# Fitting a minibinder to a basic sheet on an RTX acyltransferase

The site on the RTX toxin-activating lysine-acyltransferase from Methylobrevis albus posed a mixed chemical problem. Its strands carried arginine and lysine alongside small and aliphatic residues, so an 81-residue minibinder had to cover nonpolar surface without stranding positive charges away from water. Structures and outcomes alike came from computation, with designs judged by interface scores and not by experiment.

Target sequence: MAKKSIEPEFPSKDAIHLYGALSFLYFRSPRHRDWPFHAIRRVIQPPIDLQQVKIFYQDGIPRGAVTWGLLGEDAERRVMANQMLEPAQWRSGKSFWLMDVLAPYEQGSAVQIIRWVKKNLPDSIDRFRFARIGADGAPKRIVESRRLRGASWGARVLSDLA

Starting binder: MFLSEENLKKAEELAKLFQEHRKEGWFSRDIVEEGIKIFGSLKEFYEFLEEKLSPEELKDFKENLKIFYDEDEIEAIFKKR

Each variant was built on the running best and compared with it.

## W26G/Y69E

The binder's W26, in a loop, lay against target residues R146, L148, G154, A155 and R156, while Y69, in another loop, only grazed the target's R132. The variant ranked far worse and was dropped. It could not be placed reliably on the target. Glycine removed a broad packing surface and probably loosened the loop, although the glutamate may have contributed.

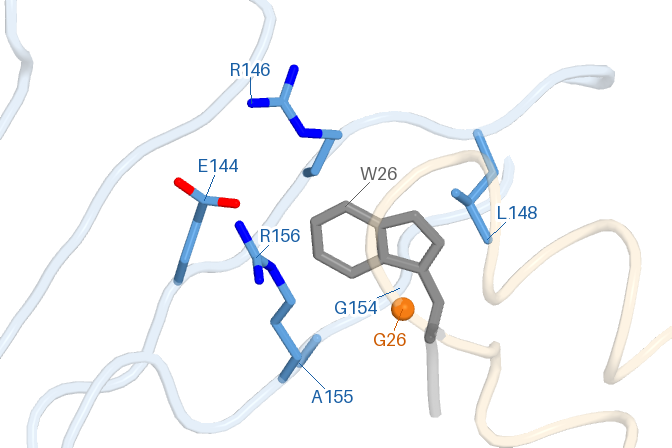
W26G beside target E144, R146, L148 and G154–R156, with the old side chain gray, the new one orange and target residues blue. The close-ups each come from a single predicted structure, whose polar contacts are dashed; only those that persist from model to model count as bonds in the text.

## H21D/W26L

H21, in the binder's first helix, rested on the target's L148, next to the patch covered by W26. Predicted binding was much stronger with these two mutations, and the variant became the running best.

D21 kept the L148 contact and added a salt bridge to the target's R149, while L26 reached the same residues as tryptophan had. The binder's L17 now also met R149, and its I67 reached the target's V157. The new charge pair and a more compact side chain may both have improved the seating, but neither mutation was tested alone.

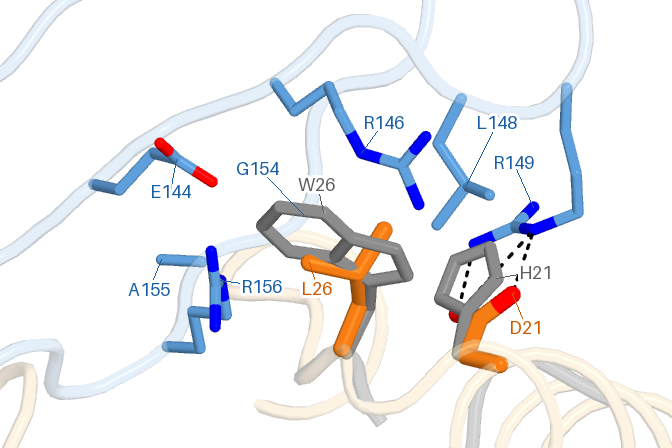
H21D and W26L with target E144, R146, L148, R149 and G154–R156.

## Y69W

The binder's Y69 had only marginal contact with the target's R132. Tryptophan left the ranking essentially unchanged and was not kept. An indole can stack against arginine, but this one engaged R132 no more than tyrosine had.

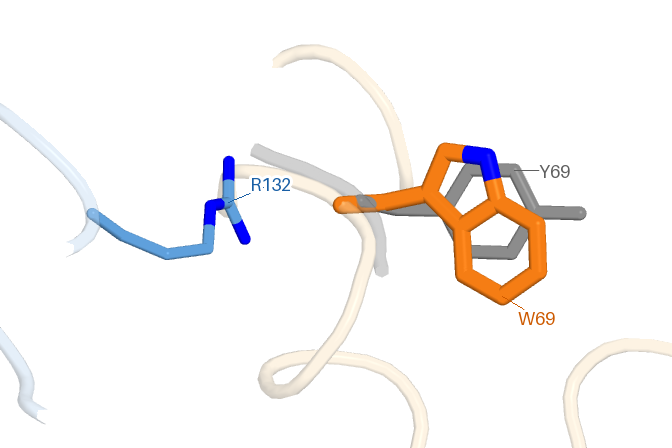
Y69W near the target's R132.

## L26F/I67M

The binder's L26 covered the patch around target L148. I67, in its fourth helix, sat against target V143, A155, R156 and V157 and made a backbone hydrogen bond to R132. The pair was computed to be strongly unfavorable and was discarded.

Both new side chains kept their packing partners, but the backbone bond disappeared, as did the binder-to-target contacts L17–R149, D21–L148 and D70–K140. New ones, D30–K118 and F68–F130, evidently did not compensate. Changing shape at both hydrophobic positions probably shifted the binder, though the blame could not be divided.

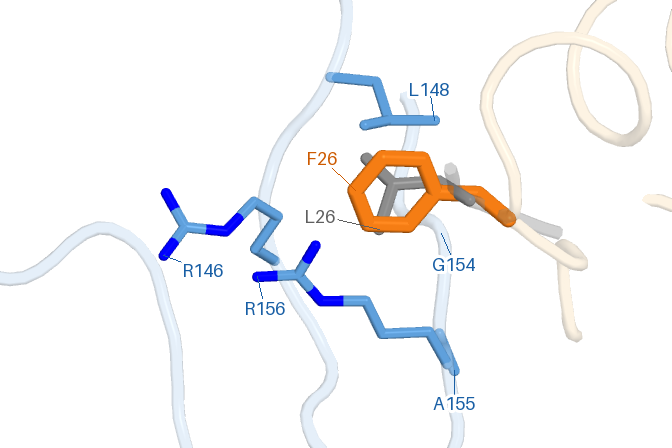
L26F against target R146, L148 and G154–R156.

## Y69Q/D70E

Beside the lightly engaged Y69, the binder's D70 formed salt bridges with target R132 and K140. This variant was far inferior by the score and was set aside. The model found no dependable binding arrangement. Glutamate preserved the charge, so its extra length may have spoiled the geometry, or the loop may have needed the ring at 69, which both replacements giving an uncertain complex had removed.

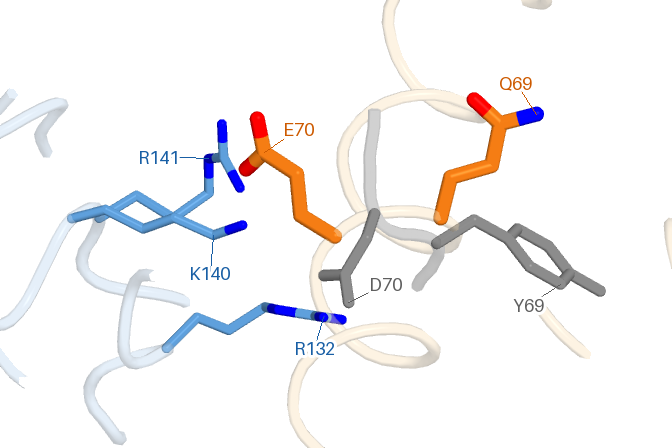
Y69Q and D70E laid onto the earlier design's pose, with target R132, K140 and R141.

## K43G

K43, in the binder's third helix, had no persistent contact with the target. The variant ranked about level, and lysine stayed. Glycine made no contact either, and its usual cost to helix stability did not show in the outcome.

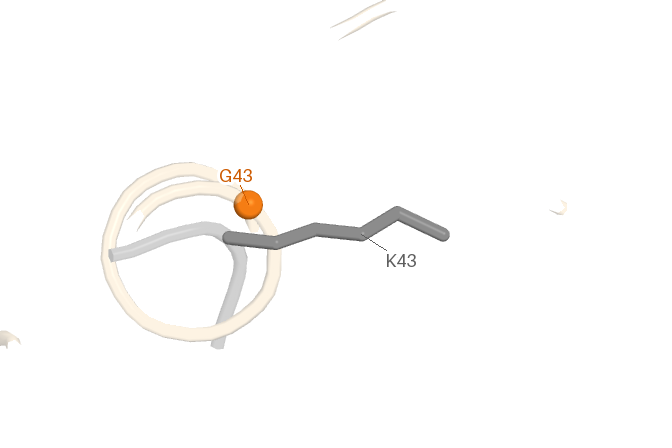
K43G, with no target residue close enough to draw.

## F27Y

The binder's loop residue F27 was hydrogen-bonded, backbone to backbone, to the target's A155. Tyrosine ranked higher and was carried forward. The backbone bond persisted, and the binder's F68 lost its packing against A155. These contacts did not explain the gain; the added hydroxyl may have acted on the binder's own loop.

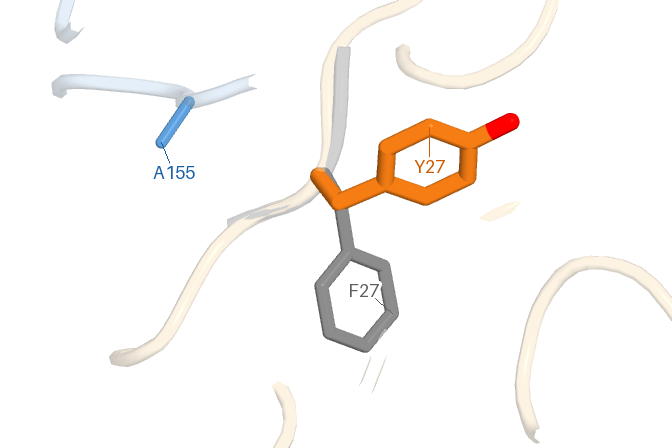
F27Y beside the target's A155.

## E24Q/Y69W

E24, in the binder's first helix, just brushed the target's L148, much as Y69 brushed R132. The score hardly moved, and neither mutation was retained. Both replacements remained peripheral, and no salt bridge was lost with the glutamate's charge.

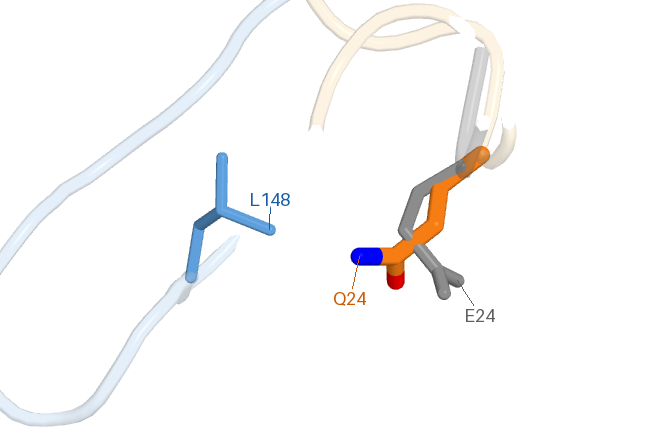
E24Q near the target's L148.

## K43G/K80P

Neither K43 nor K80, near the binder's C terminus, held on to the target. Predicted binding was about the same, so the running best stood. The new residues also stayed clear of the interface. A salt bridge from the binder's E71 to the target's R141 was lost, apparently at little cost.

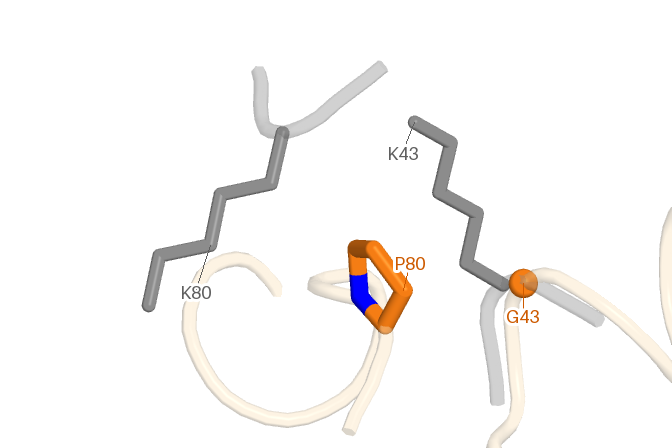
K43G and K80P, with no target residue near enough to show.

## Y27E/I67R

The binder's Y27 supplied the backbone bond to target A155, and I67 lay on target V143 and A155–V157. With both replaced by charged residues, the variant ranked much lower and was rejected. No trustworthy complex emerged. Arginine would have put positive charge on a largely nonpolar patch flanked by target arginines, a plausible cause, but losing the ring at 27 could also have mattered.

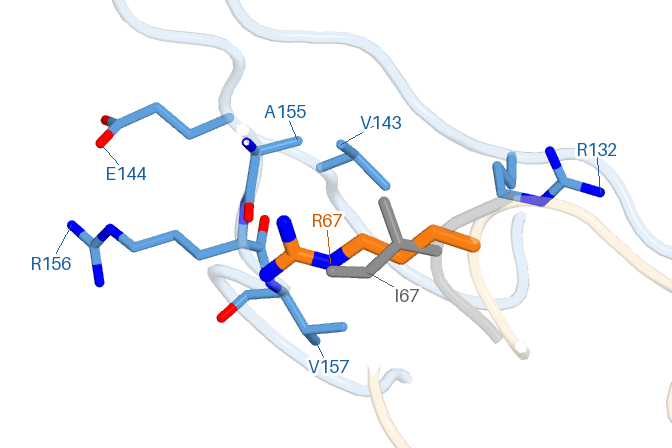
I67R laid onto the earlier design's pose, with target R132, V143, E144 and A155–V157.

## E24Q/L58A

The binder's E24 skimmed the target's L148, and L58, in the fourth helix, had no lasting target contact. The combination was computed to be favorable and became the running best.

Q24 remained marginal and A58 made no steady contact, so the interface offered no explanation. E24Q had brought no gain alongside Y69W, which hinted at an effect of alanine on the binder's own packing, but L58A was never isolated.

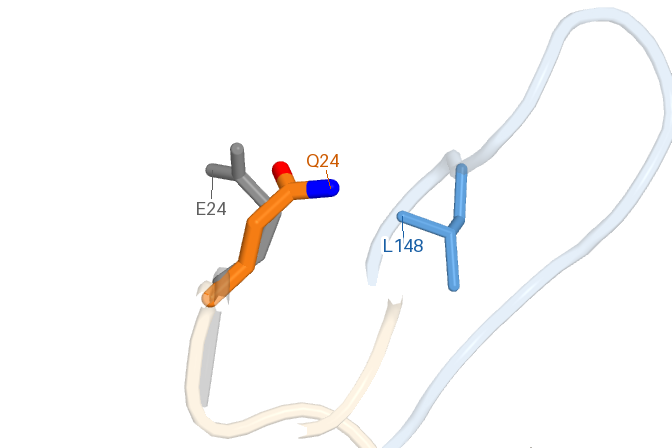
E24Q shown with the target's L148.

## M1S/F2I

M1 and F2, at the binder's N terminus, lay outside the interface. The variant was neither superior nor inferior by the score and was not adopted. Serine and isoleucine likewise found no partner on the target.

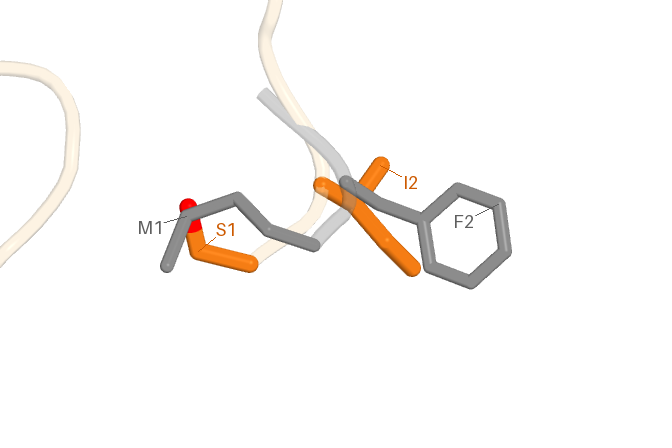
M1S and F2I, with no target residue within drawing range.

## S54T

S54 sat in a binder loop without regular target contact. Threonine made no appreciable difference to the ranking, so serine remained. The added methyl group gained no steady contact.

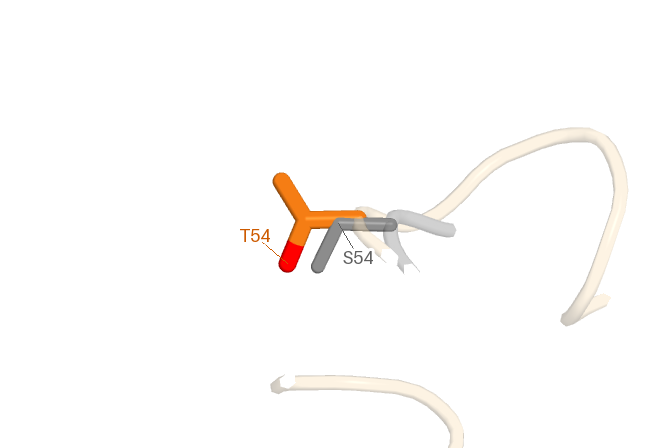
S54T, with no target residue close enough to include.

## Y69W

The binder's Y69 still only grazed the target's R132, now in a design carrying E24Q/L58A. Here tryptophan ranked worse and was not kept. W69 remained marginal, although neighboring F68 gained a backbone hydrogen bond to R132. The contacts did not account for the decline, and the earlier neutral results suggested that the effect depended on the rest of the binder.

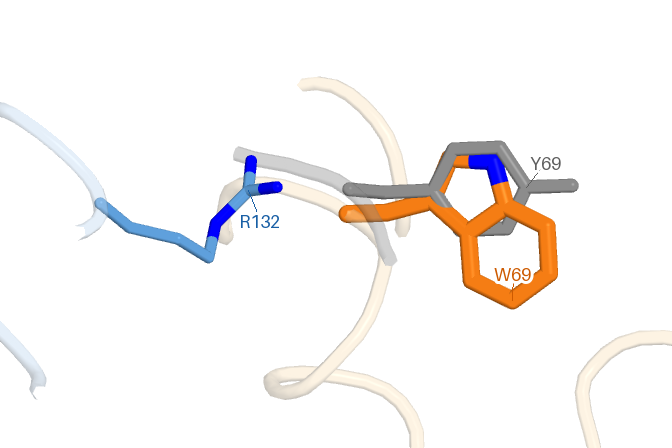
Y69W next to the target's R132.

## S54T/Y69W

This variant changed both the binder's S54, away from the interface, and Y69, at its edge by target R132. Predicted binding was much weaker, and the running best stayed. T54 still lacked steady contact and W69 hardly reached R132. The loss exceeded what either mutation had done alone, for reasons the contacts did not reveal.

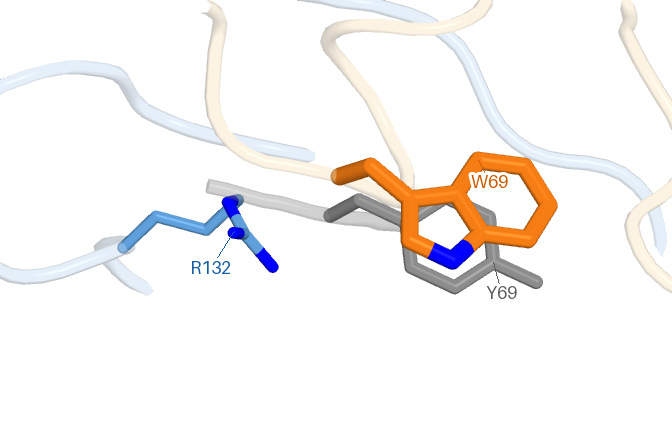
Y69W drawn with the target's R132.

## The final design

The best design carried H21D/E24Q/W26L/F27Y/L58A. It ranked far better than the start, and its interface was predicted with confidence.

Final binder: MFLSEENLKKAEELAKLFQEDRKQGLYSRDIVEEGIKIFGSLKEFYEFLEEKLSPEEAKDFKENLKIFYDEDEIEAIFKKR

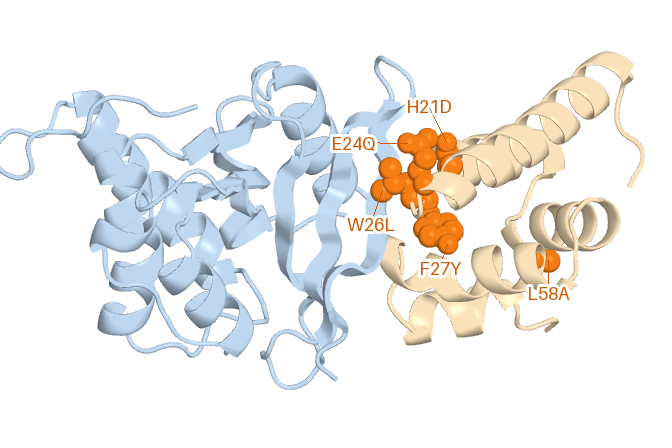
The final complex, with the target pale blue, the binder pale orange and side chains that differ from the start as orange spheres.

## What this target wants

The predictions favored two aliphatic anchors on the binder: leucine at 26, over target R146, L148 and G154–R156, and isoleucine at 67, over V143 and A155–V157. Position 27 bonded to target A155 through its backbone, with tyrosine preferred to phenylalanine.

Acidic binder residues met the surrounding positive charges: D21 paired with target R149, E33 with R115, D70 with R132 and K140, and E71 with K140 and R141. The binder's K66 paired with target D160 despite lying against the like-charged R141, while its L17 and R29 rested on target R149 and V111, respectively.

The predictions argued against glycine or phenylalanine at 26, methionine or arginine at 67, and glutamate at 27 or 70, although each was tested only with a second mutation. They favored keeping tyrosine at 69, slight as its contact was, and checking even distant mutations in combination.